User: The target is a C-type lectin domain-containing protein from Cypriniformes: MLILAGLFWSSSALSRPYHYINVRMSWPETQSYCRERFTDLATVDSMDDVNRLVNIVDAGYSGSVWIGLKRGTQKRWGWSNGENTTSQYYNWASGQPNEDGDCVSSYSGSWYDMPCNHLRYFTCYSGNTAYLIRSAKTWSDAQSFCRQHYTDLPTIHNSVQNNQINQILLSGYYIWIGLFLHSWEWSDKWILFFRHWAAGQPSQSSGSGDCVGMSKTNSGRWAQYSCDLQSPFICHG

The starting nanobody, numbered sequentially rather than by an antibody scheme, is: QVQLQESGGGLVQPGGSLRLSCAASGSVSDIIEMGWYRQPPGKQREWVATIESGGDKFYADSVKGRFAISRDNAKNTVYLQMNDLKPEDTAVYYCNARTPPGESWGQGTQVTVSS

Computed backbone of the complex, before any changes:
């Protein structure tokens, strides 16, 4: 009873130790290794996790280490707050989405997909109120800003909410909202809430970069690599 | 509709400079932003720089400090000054204009940086 109750409280990312394995393996081999001896390849869900990961990598190692993020077999639209979209409400502009990018902006209340590394003004939710932020950021940096100072980027479930946000938009600008196309998933199936991509990532188009490594020398930032690349790795559990 | 015509591409040595031009014609009053994108060999098109109708300028991290976007409103032309060019800047450079709900693209101009 109390033993079972204690076990149900364990959060996979925040409560589990990380283990640096200084043996070079491909991403699938590292996943199997971690699942056999621990819980899984590492899930990173906060800057606190990033700092812990950076600190356990050997001081002299300057390459990347595998973490548990990889490209899934299907993409879908999702909200910054972790909700998957329902198929019931979208407000795409005519001809959108046009595969221009994986992040979504609003122009006069209509939605456009755009490269996530564009610098745009954005909105943040706090409670039921949206706030316009006139400090241009990438979609990921805008998300981090909203989570630090407000609650999150906006989630829009219906036309009433969309119209409320449209009333505060800056006329003549594309403004980030909380919708994005995600294809990346954690090995342990943890919700993709936190993002810590390096500049220009993910952007590799050659079709060989479906697995994600972390760089100690780049402040723990993530980049995509070929899953066959042999690299040290981090397990959790 | 807006038509875009790029010019100024070419072959340059590492460390050199080029200035790209993009002349806009047609419904230019509908433009709310213009920008530069590039497509390196074998890679997807990637964003380089943007200038908004209000004059705000934004750059991708890979070019910040080396490239400068500017606009001549009298000529409806946007420029990309590219300094300290590197082999990885080799790409076809495209001009873009956003005219919600649509956008326009130029034909592209080749920039090749090689020793």
């Amino acid at each position: 009873m109390l033993i079972l109750a204690g076990l149900f409280w364990s959060s996979s990312a925040l409560s589990r130790p990380y283990h640096y394995i200084n043996v070079r393996m491909s991403w699938p081999e590292t996943q199997s290794y971690c699942r056999e001896r621990f819980t899984d390849l590492a899930t990173v869900d906060s800057m606190d996790d990033v700092n812990r990961l950076v600190n356990i990598v050997d001081a002299g190692y300057s390459g990347s280490v595998w973490i548990g993020l990889k490209r899934g077999t299907q993409k879908r639209w999702g909200w910054s707050n972790g909700e998957n979209t329902t198929s019931q409400y979208y407000n795409w502009a005519s001809g959108q989405p046009n595969e221009d990018g994986d992040c979504v902006s609003s122009y006069s209340g209509s939605w456009y997909d755009m490269p996530c590394n564009h610098l745009r003004y954005f909105t943040c939710y706090s409670g039921n109120t949206a706030y316009l932020i006139r400090s241009a950021k990438t979609w990921s940096d805008a998300q981090s800003f909203c989570r630090q100072h407000y609650t999150d980027l906006p989630t829009i479930h219906n036309s009433v909410q969309n119209n409320q946000i449209n009333q505060i938009l800056l006329s003549g600008y594309y403004i980030w909202i909380g919708l994005f196309l995600h294809s990346w998933e954690w090995s342990d199936k943890w919700i993709l809430f936190f993002r810590h991509w390096a500049a220009g990532q993910p952007s590799q188009s050659s079709g060989s970069g479906d697995c994600v490594g972390m760089s100690k020398t780049n402040s723990g930032r993530w980049a995509q690599y070929s899953c066959d690349l042999q690299s040290p790795f981090i397990c959790h559990g | 509709q807006v038509q875009l015509q790029e010019s100024g591409g070419g072959l340059v040595q590492p460390g050199g400079s080029l200035r790209l031009s993009c002349a806009a014609s047609g419904s230019v009053s509908d433009i709310i932003e213009m920008g530069w994108y590039r497509q390196p060999p074998g890679k997807q098109r990637e964003w380089v720089a943007t200038i908004e109708s209000g004059g705000d300028k934004f750059y991708a991290d890979s070019v910040k400090g080396r490239f400068a976007i500017s606009r001549d409103n009298a000529k409806n032309t946007v420029y990309l000054q590219m300094n300290d060019l590197k082999p990885e800047d080799t790409a076809v450079y495209y001009c873009n204009a956003r005219t919600p709900p649509g956008e326009s693209w130029g034909q592209g101009t080749q920039v090749t940086v090689s020793s």

Expert: Every structure and binding outcome here is a computed prediction, not a measurement.

User: Is I32F a favourable change for binding?

Expert: No, it is predicted to be very unfavourable. Ile32 in the binder's CDR1 rests against target Tyr107 and Tyr174. With phenylalanine no reliable binding pose emerges, perhaps because the ring fits poorly in this setting.

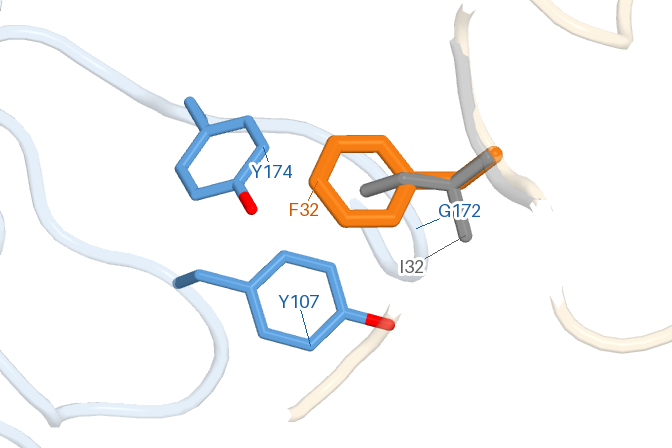
I32F on the earlier pose, with the old side chain gray, the new one orange, and target Tyr107, Gly172 and Tyr174 blue. Dashes in these pictures mark polar contacts in a single prediction; the text counts only contacts that most of the models share.

User: Is P101R predicted to strengthen or weaken binding?

Expert: It is predicted to weaken it greatly. Pro101 in CDR3 only grazes target Ala93, Ser94, Gln96 and Tyr112, yet the variant cannot be placed with confidence. Proline may matter for the loop's shape.

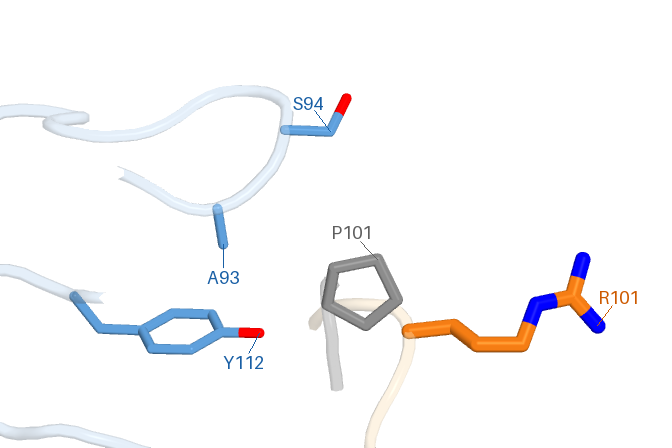
P101R on the earlier pose, near target Ala93, Ser94 and Tyr112.

User: Up, down or flat: how does E52L+G54L+D56S+F58E affect binding?

Expert: Sharply down, in the prediction. In CDR2, Glu52 leans on target Tyr173 and Gly54 brushes it, Asp56 hydrogen-bonds to target Tyr121, and Phe58 lies against target Leu119 and Ala136. The variant has no dependable pose, and no single substitution can be blamed.

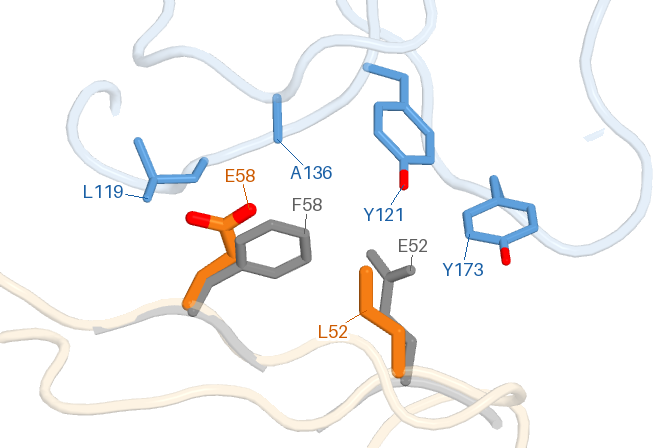
E52L and F58E on the earlier pose, with target Leu119, Tyr121, Ala136 and Tyr173.

User: Is E103Y a help, a hindrance or neither?

Expert: A major predicted hindrance. Glu103 in CDR3 sits near target Asp100, another negative charge. Tyrosine removes that likely repulsion but yields no convincing complex, so its bulk may be the problem.

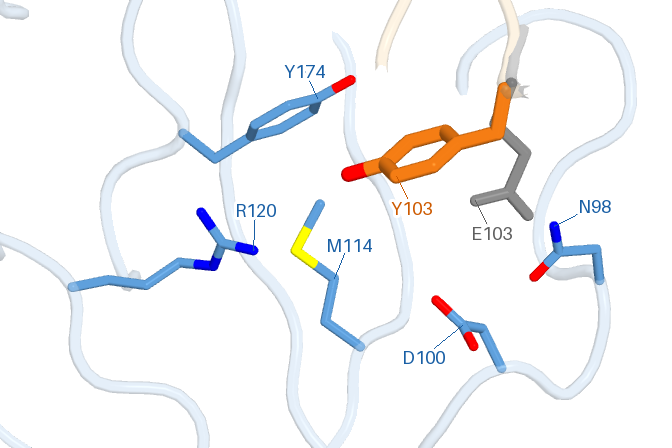
E103Y on the earlier pose, with target Asn98, Asp100 and Arg120.

User: Rate E33F+Y59V+R98V+P101Q as positive, negative or null for affinity.

Expert: Strongly negative, as modelled. The binder gives up two salt bridges, from Glu33 to target Arg120 and from Arg98 to target Asp100, and its pose becomes uncertain. Losing those charges is a plausible cause, though its lightly contacting Tyr59 and Pro101 change too.

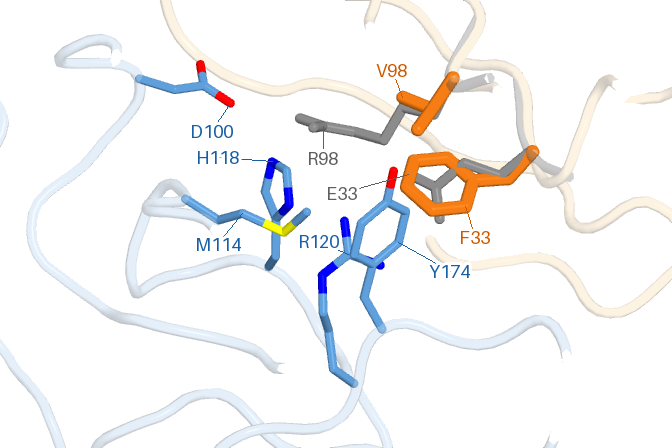
R98V and E33F on the earlier pose, with target Asp100, Met114, Arg120 and Tyr174.

User: Would Y59F be favourable?

Expert: Neutral, with predicted binding about the same. Either ring at this CDR2 position just skims target Leu119, suggesting that the hydroxyl contributes little. The starting design remains the current lead.

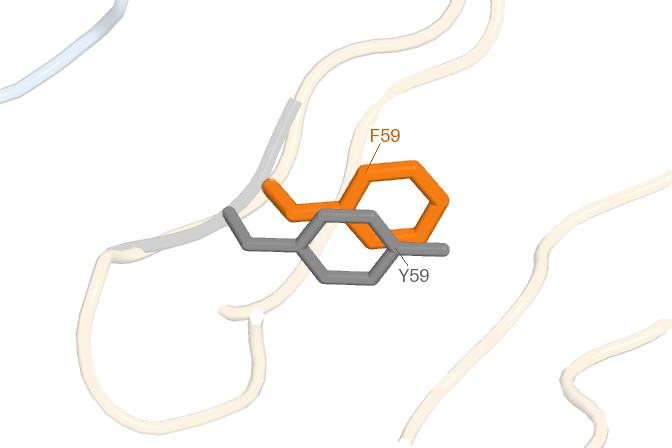
Y59F, with no target residue close enough to be drawn.

User: Does E33Y+F58T+G102R+E103D strengthen or weaken binding?

Expert: It is predicted to weaken it severely. No trustworthy pose remains, possibly because the binder loses the Glu33 charge facing target Arg120 and the Phe58 ring covering target Leu119 and Ala136. The two CDR3 substitutions could also contribute.

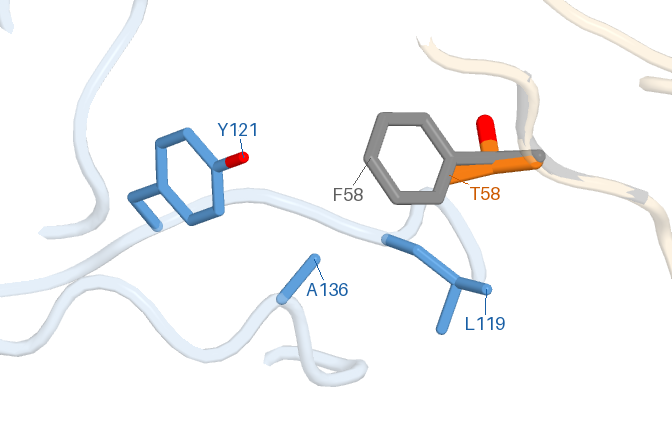
F58T on the earlier pose, with target Leu119, Tyr121 and Ala136.

User: Does binding go up, down or stay flat with G102S?

Expert: Predicted binding goes up, and this variant becomes the current lead. Neither glycine nor serine at this CDR3 position keeps a consistent contact with the target, so the contacts do not explain the gain.

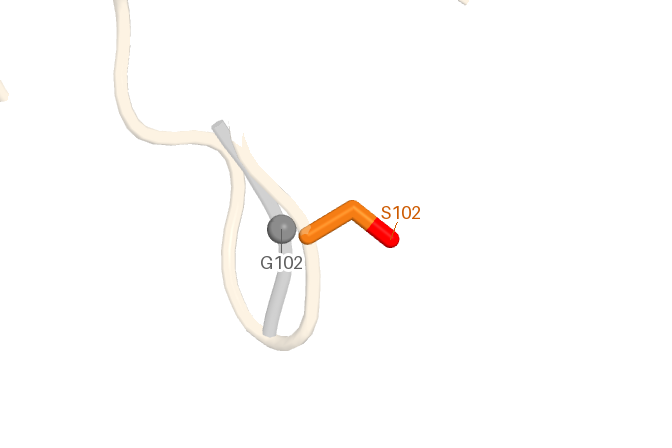
G102S, with no target residue near enough to show.

User: What is the verdict on F58W+R98W+P100W+P101M: help, hindrance or neither?

Expert: A large hindrance, by prediction. Tryptophans replace binder Phe58, the salt-bridging Arg98, and Pro100, which sits against target Tyr107. The variant finds no clear pose, which could reflect crowding, lost charge or the removal of both CDR3 prolines.

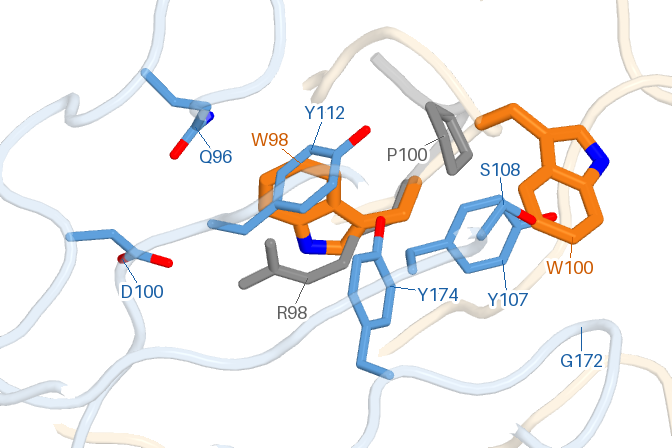
R98W and P100W on the earlier pose, with target Asp100, Tyr107, Tyr112 and Tyr174.

User: Is E103Q positive, negative or null for affinity?

Expert: Positive, as computed, and it joins G102S in the current lead. Beforehand, binder Glu103 hydrogen-bonds to target Asn98 but lies near the negative target Asp100. Gln103 touches both only lightly. Glutamine probably relieves the repulsion while keeping glutamate's size, which tyrosine does not.

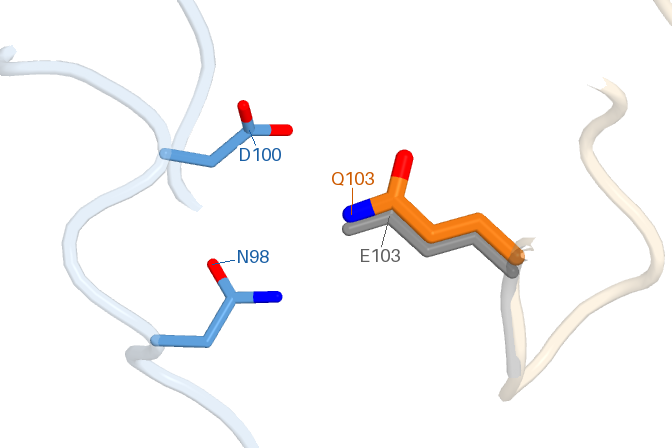
E103Q beside target Asn98 and Asp100.

User: Is I32F+E52A+S53G+S102G a favourable change?

Expert: Yes, it is predicted to be favourable. It becomes the current lead, keeping Gln103 and returning position 102 to glycine. In CDR2, Ala52 still rests on target Tyr173. Gly53 makes a backbone-to-backbone hydrogen bond with target Gly172, where serine had no lasting contact, and the Gly54 backbone gains a bond to target Tyr173. Binder Glu33 also settles against target Tyr174.

In exchange, binder Phe32 lacks isoleucine's contacts, Tyr37 loses its hydrogen bond to target His118, and Pro101 stops packing against target Tyr112. Smaller side chains may let CDR2 approach more closely, but no substitution can be credited individually. I32F alone fares badly in the starting design, so context seems to matter.

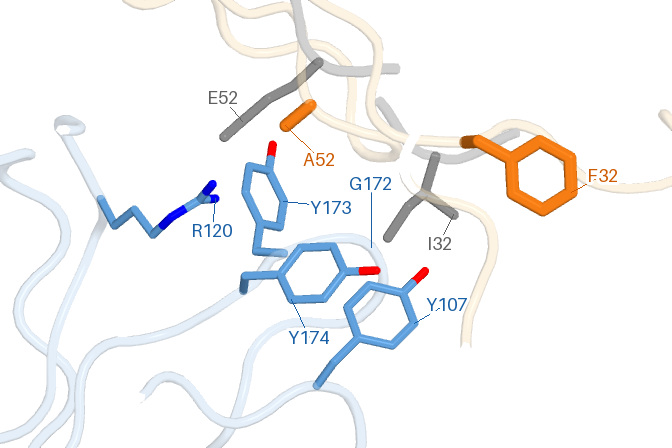
I32F and E52A, with target Tyr107, Gly172, Tyr173 and Tyr174.

User: Is G53D+R98K+P100Q+P101Y expected to strengthen or weaken binding?

Expert: It is expected to weaken it markedly. In the current lead, Gly53 bonds to target Gly172, Arg98 pairs with target Asp100, Pro100 meets target Tyr107, and Pro101 contacts target Ser94 and Gln96. The variant has no reliable pose even though lysine keeps the charge. Replacing glycine and the prolines may reshape both loops.

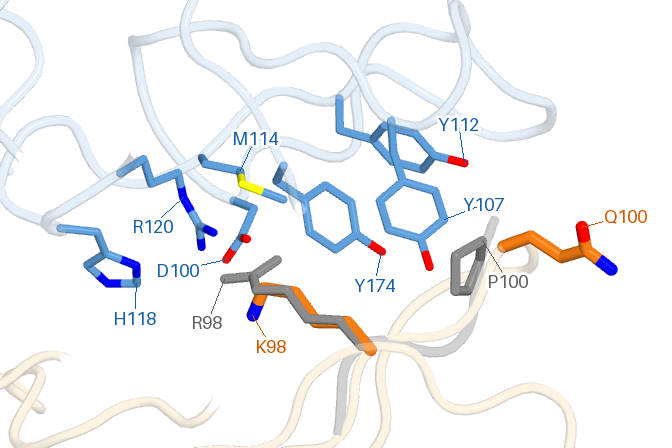
R98K and P100Q on the earlier pose, with target Asp100, Tyr107, Met114 and Tyr174.

User: Up, down or flat for R98L?

Expert: Far down, as modelled. Besides bridging to target Asp100, binder Arg98 lies against target Met114 and Tyr174. With leucine the nanobody adopts a different pose, in which Leu98 meets target Tyr131. This suggests that arginine anchors the original arrangement, despite the like charge of target Arg120 nearby.

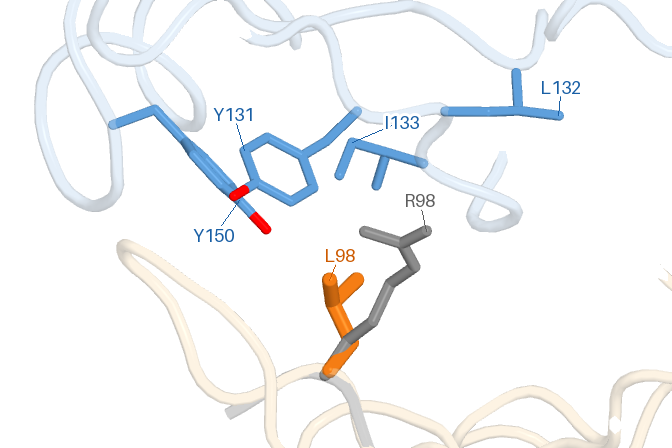
R98L with the old binder laid onto the new pose, near target Tyr131, Leu132, Ile133 and Tyr150.

User: Does A52T+G53D+D56Y+P101R help, hinder or do neither?

Expert: It is predicted to hinder binding badly. It alters the CDR2 residues facing target Tyr121, Gly172 and Tyr173, and no credible pose results. It also includes P101R, already damaging by itself in the starting design.

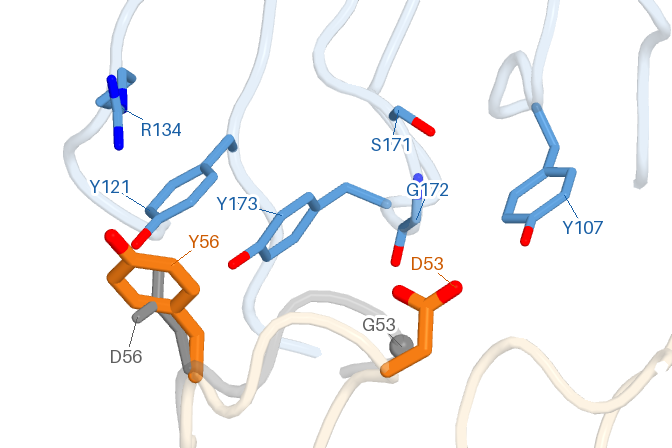
D56Y and G53D on the earlier pose, with target Tyr121, Gly172 and Tyr173.

User: How does D56I rate for affinity: positive, negative or null?

Expert: Heavily negative, in the prediction. Binder Asp56 hydrogen-bonds to and nestles against both target Tyr121 and Tyr173. Isoleucine's side chain cannot form those bonds, which probably explains why the variant has no settled pose.

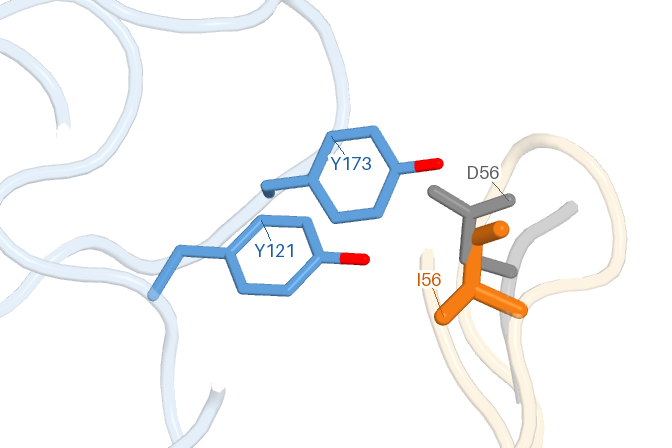
D56I beside target Tyr121 and Tyr173.

User: Is A52I+G53T+D56S+Y59N favourable?

Expert: No, it is computed to be highly unfavourable. Branched side chains replace the binder's small Ala52 and Gly53 beside target Tyr173 and Gly172, and Ser56 may be too short to reach both target tyrosines. Either could explain the lack of a dependable pose, as could losing the binder's Tyr59 ring.

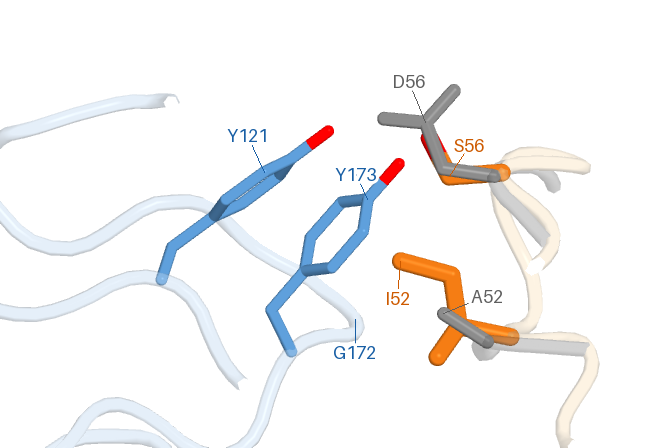
D56S and A52I on the earlier pose, with target Tyr121, Gly172 and Tyr173.

User: Would A52M+G54Y+D56I+R98V strengthen or weaken binding?

Expert: The prediction is much weaker binding. The variant enlarges binder Ala52 and Gly54, whose backbone bonds to target Gly172 and Tyr173. It also removes the binder's Asp56 and Arg98, each costly to replace alone, which may be enough to leave it without a clear pose.

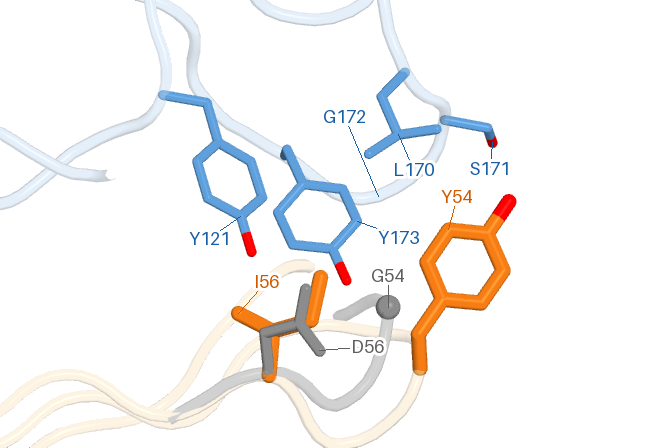
G54Y and D56I on the earlier pose, with target Tyr121, Gly172 and Tyr173.

User: Which design is best overall, and what does this target want from a binder?

Expert: The best carries I32F+E52A+S53G+E103Q. It is predicted to bind far better than the start, with a confidently modelled interface: QVQLQESGGGLVQPGGSLRLSCAASGSVSDIFEMGWYRQPPGKQREWVATIAGGGDKFYADSVKGRFAISRDNAKNTVYLQMNDLKPEDTAVYYCNARTPPGQSWGQGTQVTVSS

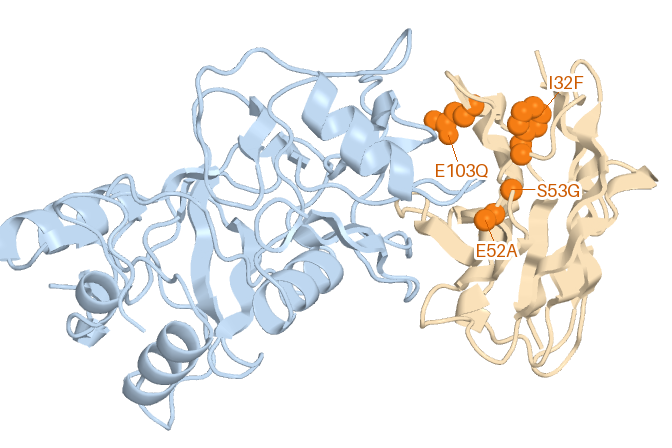
The whole final complex, with the target pale blue, the binder pale orange and side chains that differ from the start as orange spheres.

The predictions favour a binder with matched polar anchors: Arg98 for target Asp100, Asp56 for target Tyr121 and Tyr173, and Glu33 for target Arg120. Single substitutions support the first two, while Glu33 changes only in combinations. At binder position 103 they favour neutral glutamine, which hydrogen-bonds to target Asp100 in the final complex.

They also favour small residues at binder positions 52 to 54, as a group, with backbone bonds to target Gly172 and Tyr173. The binder's Pro100 and Pro101 meet target Tyr107, Ser94 and Gln96, while its aromatic Tyr37, Trp47 and Phe58 cover target His118, Leu119, Tyr121 and Ala136.

The changes to avoid in the binder, by these predictions, are aliphatic replacements for Asp56 or Arg98, arginine at 101, tyrosine at 103, and combinations that add bulk at 52 to 54.